An aspartate stands out on one helix of the target, a negative charge right beside a stretch of hydrophobic side chains. The target is a CID domain-containing protein from Caenorhabditis japonica, possibly just one domain of it, and the binder is a three-helix miniprotein of 68 residues. All structures and binding effects described here are computed, and none is measured.

Target sequence: MLLKSAISAGTDEKRVALFYVMNDVVQKAKMKHADMLIPAFQPAVLTAVGIGRKQDKVKLVMKRCIQIFKSRNVFSPASITAMENLLGAF

Starting binder: MDEYEKETLKALDKIGNPKIKKAYKKLRKLLDKLVKSLKNGDKAKKIVKEILATNFKIPILLANHPDQ

Modelled complex:
Amino acid sequence: MLLKSAISAGTDEKRVALFYVMNDVVQKAKMKHADMLIPAFQPAVLTAVGIGRKQDKVKLVMKRCIQIFKSRNVFSPASITAMENLLGAF
Amino acid sequence: MDEYEKETLKALDKIGNPKIKKAYKKLRKLLDKLVKSLKNGDKAKKIVKEILATNFKIPILLANHPDQ
């Protein structure tokens, strides 16, 4: 299998990496009480969910992160519902 | 110490793009700056805009990198 096959699979890896970056930023902001960043970041997170939901590997990563957002109240219930609706059934 | 940072760096290392890794580290520094500036509302708002702009760079760098 050539390097080109790894680059094609890397589309999933790139979207996973993007979502992990955003997850780190919002989780740290919540932990350090920089809550003003959370609503400002929501459109970027929703856009990433809309893009990544098309790929099963990315979708699984996002489901895990969104469950943590929910359990830690990182985002409002309305924001969590919007993210969950974009992903479909859990 | 920071589970999310370790996981994020692991994912970025798979991509192998030092410009993207630098942008992520900038986000971490800006977040620390935001935390220190929370009592200054105007400064905090400016830092939030910087964080959002820096975050938006990452999908662009991912799309334009030679290994895409």

That aspartate is the target's D24, where the binder's first two helices both make contact. Helix 1 also lies along target A17, Y20 and V21, helix 2 runs past target V25 and K28 toward L37, and helix 3 covers target L18, M36 and F41. Each round alters the current lead, the best binder so far.

What happens with A11F+D32E? Binder A11, in helix 1, rests against target A17 and Y20, while D32, in helix 2, has no lasting partner. Predicted binding is much weaker, and the starting design stays. The phenylalanine keeps the alanine's contacts and adds target V16, but binder I15 loses target K14. A ring may be too bulky where the helices approach closely, though its effect cannot be separated from that of D32E.

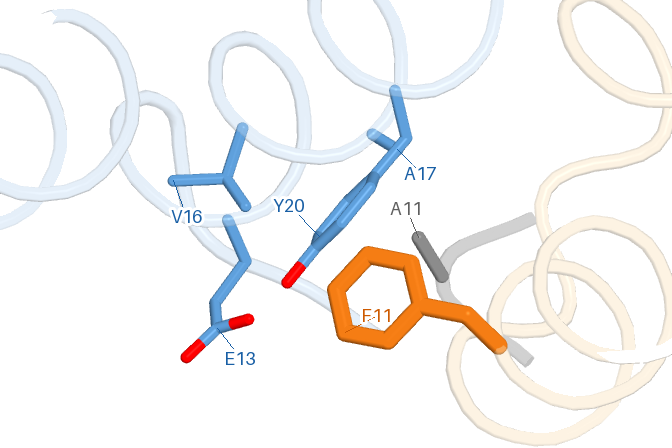
A11F, with the old side chain in gray, the new in orange, and target E13, V16, A17 and Y20 in blue. In every panel, a dashed line is a polar contact in that particular model; the text counts only contacts that most of the models share.

Binder L27, in helix 2, touches target V25, so what does L27F do? This change alone is predicted to destabilize the complex greatly, and it is dropped. The binder can no longer be placed with confidence, leaving no new contacts to interpret. Plausibly, a space that suits leucine cannot take a rigid aromatic ring.

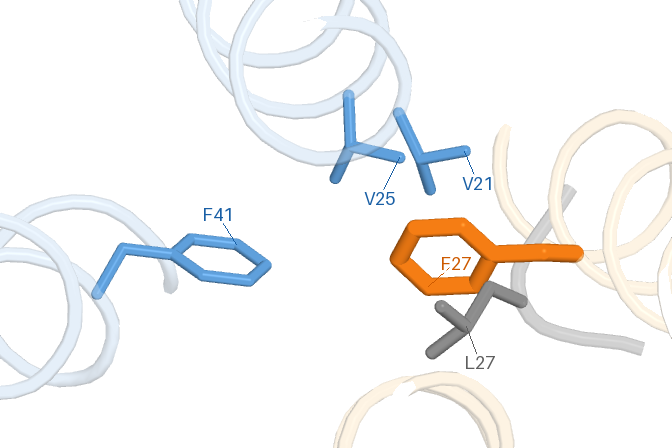
L27F, shown with target V21, V25 and F41.

How about L31V, one turn further along, where the leucine meets target K28 and A29? Predicted binding is improved, and this becomes the current lead. Valine keeps both partners, and binder L38 now reaches target M36. The shorter side chain may let the end of helix 2 settle closer while still offering a hydrophobic surface.

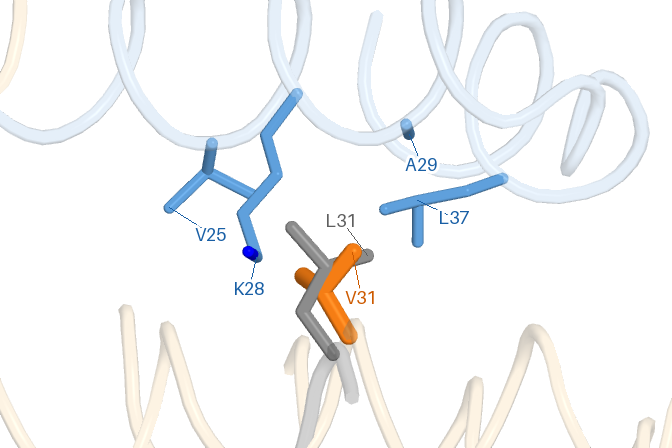
L31V among target V25, K28, A29 and L37.

What follows from K36A+V48K, given that binder K36 has no regular contact and V48, in helix 3, lies against target M36 and L37? The pair is predicted to be neutral and is not kept. The new lysine holds target M36 but not L37. Further along helix 3, contacts with target L3 and A6 appear, while binder V31 loses target A29. Position 48 probably tolerates lysine because its carbon chain can touch the methionine while its charge stays in water.

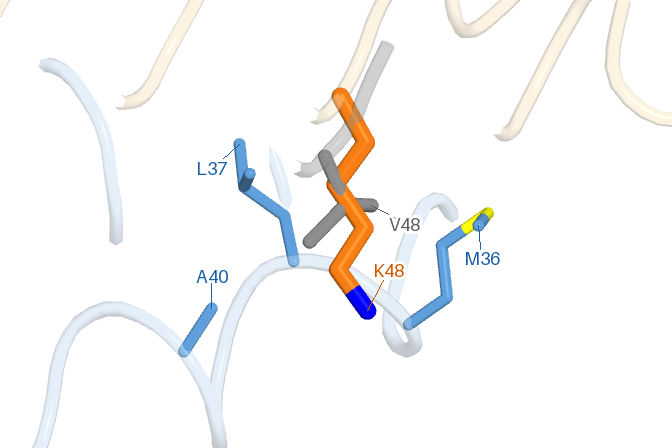
V48K beside target M36, L37 and A40.

What do two binder tyrosines contribute, as tested by Y4R+Y24F? Y4 touches target D24 and Q27 and hydrogen-bonds to target R72, while Y24 touches target V21 and hydrogen-bonds to target D24. Predicted binding is essentially unchanged, so the current lead stands. The arginine gives up the bond to R72 and forms a salt bridge with D24, and the phenylalanine keeps its neighbors without the hydrogen bond. Either those hydrogen bonds matter little or the salt bridge makes up for them.

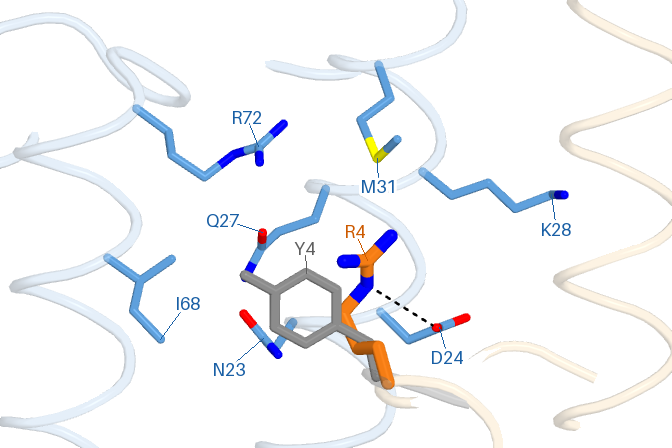
Y4R with surrounding target residues, including D24, Q27 and R72.

Where does L52W+Q68D take the design? Binder L52, in helix 3, sits against target A40 and F41, and the terminal Q68 makes no sustained contact. The pair is predicted to be strongly deleterious and is discarded. Tryptophan retains A40 but loses F41, and binder L38 parts from target M36, although some contacts form elsewhere. The large ring may fit poorly beside F41, but the added charge at the tail could also contribute.

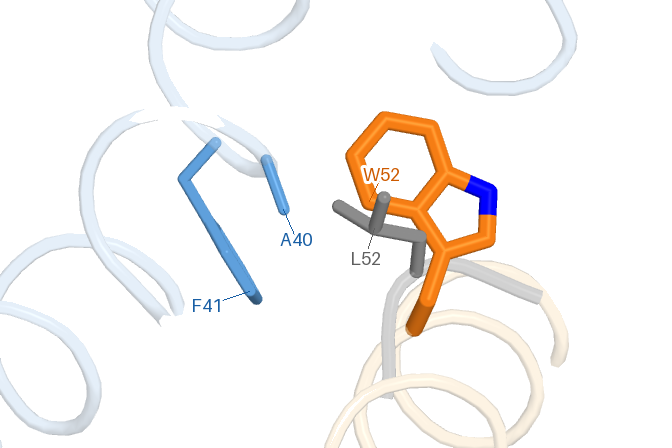
L52W next to target A40 and F41.

And Y24R+L34I, both in helix 2, where the tyrosine meets target V21 and D24 and the leucine meets target A34? Predicted binding is sharply reduced, and neither change is kept. The arginine forms a salt bridge with D24, and the isoleucine touches target L37 instead of A34. The whole binder shifts, and its Y4 loses target D24 and R72. A new salt bridge apparently need not pay for disturbing the surrounding fit, whichever change causes the movement.

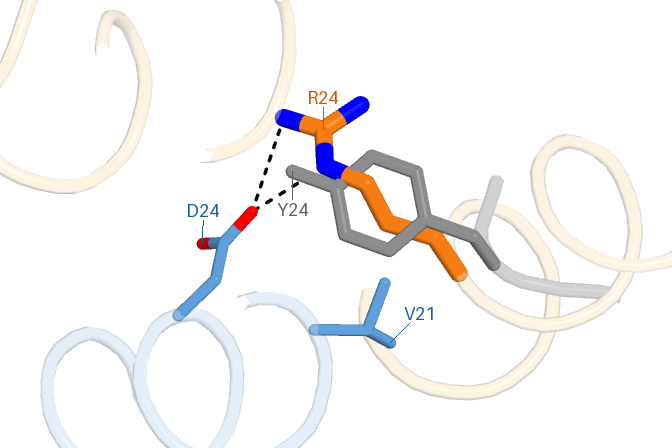
Y24R with target V21 and D24.

Binder R28 forms a salt bridge with target D24 but also lies against the positively charged target K28, while binder Q68 has no fixed partner. What is the balance for R28A+Q68V? The pair is predicted to destabilize the complex and is set aside. Alanine only grazes K28, and the valine finds no lasting contact. Losing the salt bridge and the long side chain probably costs more than relief from repulsion returns, though the tail change is not tested alone.

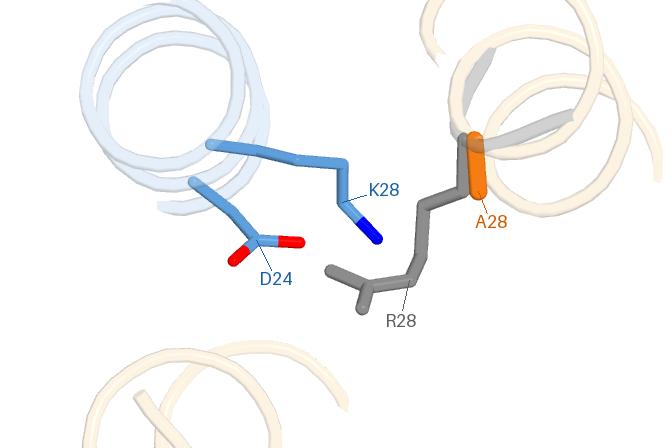
R28A facing target D24 and K28.

What comes of I51S, at a helix 3 position that contacts target L37 and F41? Predicted binding is far weaker, so the isoleucine stays. Serine makes no persistent contact, the binder moves, and its A44 and V48 both lose target M36. Since this change comes alone, it is good evidence that the patch needs hydrophobic bulk, which a small polar side chain cannot supply.

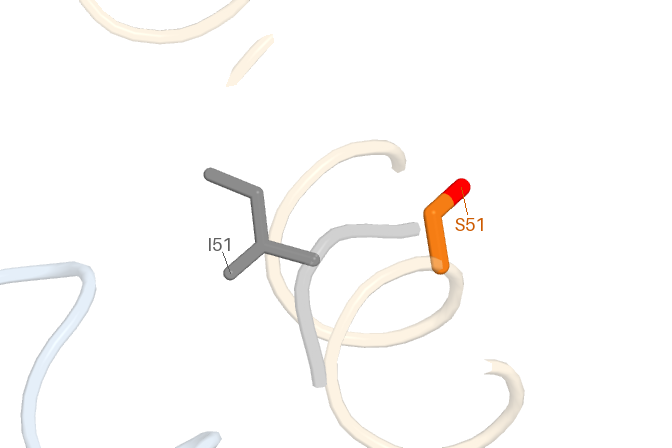
I51S, with the old binder overlaid on the new pose and no target residue near enough to draw.

How does helix 1 respond to E7Q+T8A? Binder E7 only brushes target Y20, while T8 touches target Y20 and V21 and hydrogen-bonds to the Y20 backbone. The pair is predicted to be beneficial, and both changes enter the current lead. Glutamine now rests against Y20, alanine keeps both neighbors without the hydrogen bond, and binder E5 gains a backbone hydrogen bond with target D24. Alanine's small size and preference for helices may help, as may removing a negative charge near D24, but neither change can claim the credit alone.

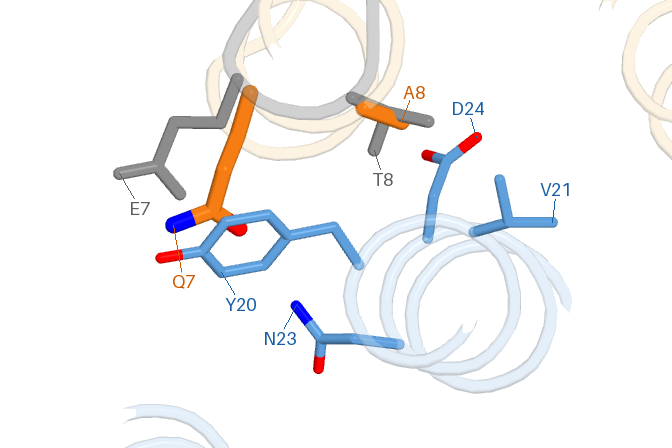
T8A and E7Q along target Y20, V21, N23 and D24.

What about L34F+V35I at the end of helix 2, where the leucine now touches target A34 and M36 and the valine touches target K32? The changes are predicted to destabilize the complex severely and are rejected. Both new side chains keep those partners, and the phenylalanine adds target L37. However, binder V31 loses target A29, and binder A44 loses target M36. The extra bulk may push neighboring parts of the interface apart.

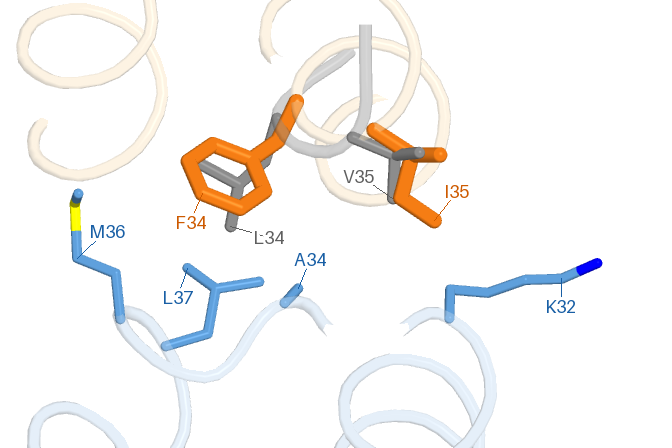
L34F and V35I with target K32, A34, M36 and L37.

What happens in helix 3 with V48K+N55F, where the valine contacts target M36 and L37 and the asparagine contacts target F41? Predicted binding is stronger, and the current lead takes both changes. The lysine again touches only M36, while the phenylalanine reaches target L18, M22, F41 and A44. Binder Q7 also gains a hydrogen bond to target N23. Because V48K belongs to a neutral pair in an earlier round, the likelier source of the gain is N55F, which puts a ring in place of a polar amide in a hydrophobic hollow.

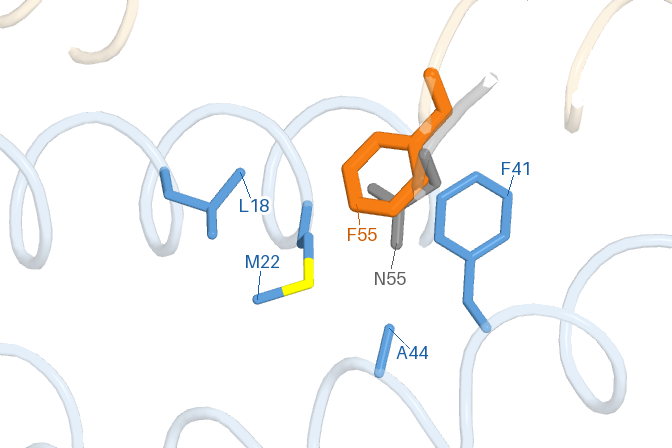
N55F amid target L18, M22, F41 and A44.

What is the effect of E5M+N64Y, when binder E5 only skims target D24 and binder N64 only skims target M1? Predicted binding is reduced, and the current lead is retained. The methionine makes a backbone hydrogen bond with D24, the tyrosine has no stable partner, and binder Q7 loses its bond to target N23. These small rearrangements do not clearly explain the result.

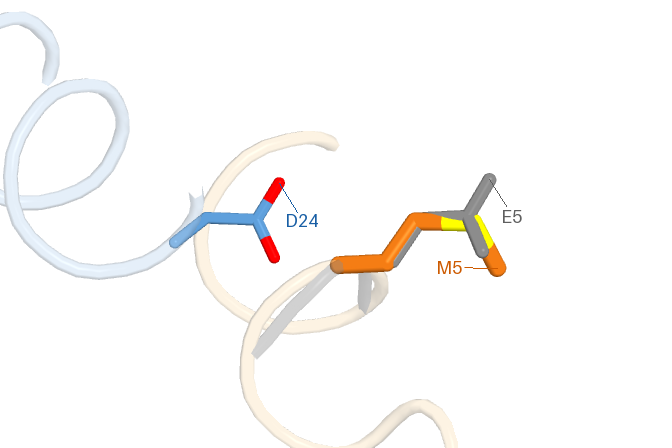
E5M near target D24.

How does L38S+L52P fare? Binder L38, in the loop after helix 2, touches target A34, and L52 touches target A40 and F41. The pair is predicted to be highly deleterious and goes no further. Neither new residue stays in contact with the target. Both remove hydrophobic surface, and proline, lacking a backbone amide hydrogen, may also distort helix 3.

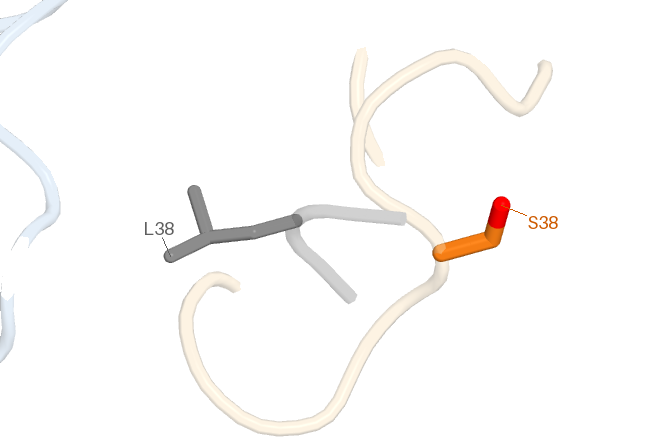
L38S, with the old binder superimposed on the new pose and no target residue within drawing range.

What results from A8V+R28Y, with the alanine against target Y20 and V21 and the arginine paired with target D24? Predicted binding is greatly reduced, and both changes are dropped. Valine leaves the alanine's partners and just grazes D24, while tyrosine leans on target K28 with no salt bridge. The binder shifts, and its Y4 loses target Q27 and R72. Crowding at position 8, the missing charge at position 28, or both could be responsible.

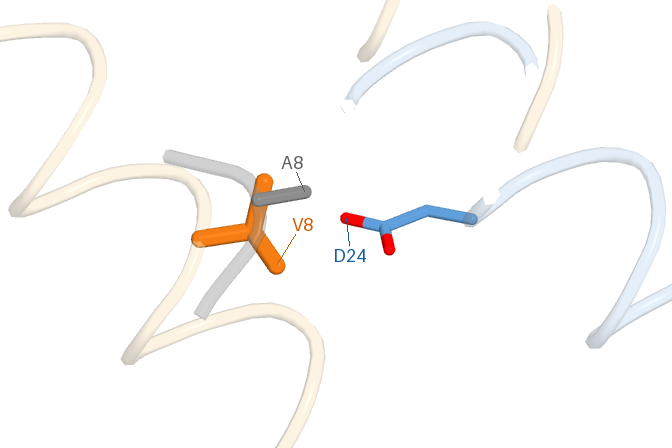
A8V and target D24, with the old binder overlaid on the new pose.

And what of Q7N+L12Y in helix 1? Binder Q7 touches target Y20 and hydrogen-bonds to target N23, while L12 touches target V21. Predicted binding is weaker, so the current lead holds. Asparagine keeps Y20 but loses N23, perhaps because it is too short. Tyrosine keeps V21 and hydrogen-bonds to the backbone of target A17, yet binder A8 loses V21, suggesting that the ring displaces its neighbor.

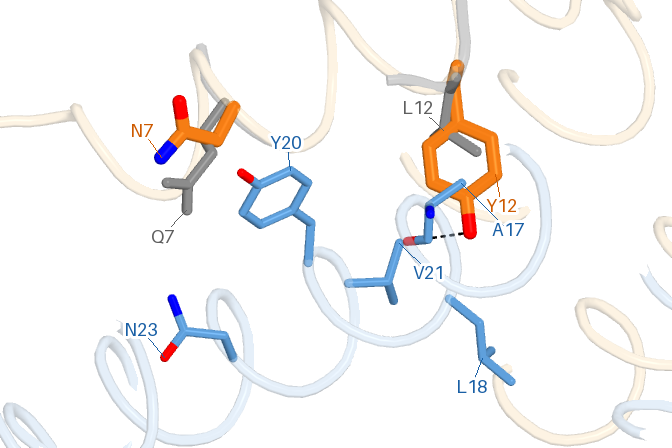
L12Y and Q7N with target A17, L18, Y20, V21 and N23.

The best design overall carries E7Q+T8A+L31V+V48K+N55F. Its predicted binding is much stronger than that of the starting binder, and its interface is modelled with confidence.

Final binder: MDEYEKQALKALDKIGNPKIKKAYKKLRKLVDKLVKSLKNGDKAKKIKKEILATFFKIPILLANHPDQ

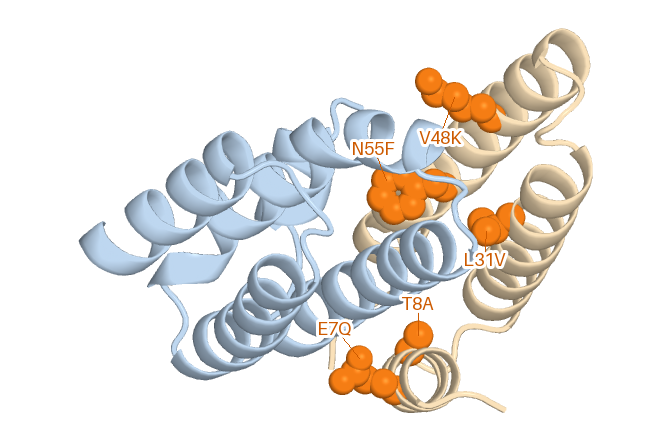
The final complex, with the target in pale blue, the binder in pale orange, and side chains that differ from the start as orange spheres.

So what does this target want from a binder? The predictions favor hydrophobic cover for target L18, M22, L37 and F41, supplied by an aromatic ring at binder position 55 and aliphatic side chains at 51 and 52. Along helix 2 they favor leucine at 27 and the smaller valine at 31, with the leucines at 34 and in the loop at 38 retained. Against target A17, Y20 and V21, the preferred binder has alanines at 8 and 11, leucine at 12, and a glutamine at 7 that can reach target N23. Around target D24 it keeps arginine at 28 and tyrosines at 4 and 24, although Y4R+Y24F is tolerated, as is lysine at 48.

The predictions most clearly disfavor serine at binder position 51 and phenylalanine at 27. With less certainty, because the changes come in pairs, they also argue against extra bulk at 8, 11, 12 and 34, tryptophan or proline at 52, and removal of the arginine at 28. They favor a new contact mainly when it leaves the surrounding fit intact.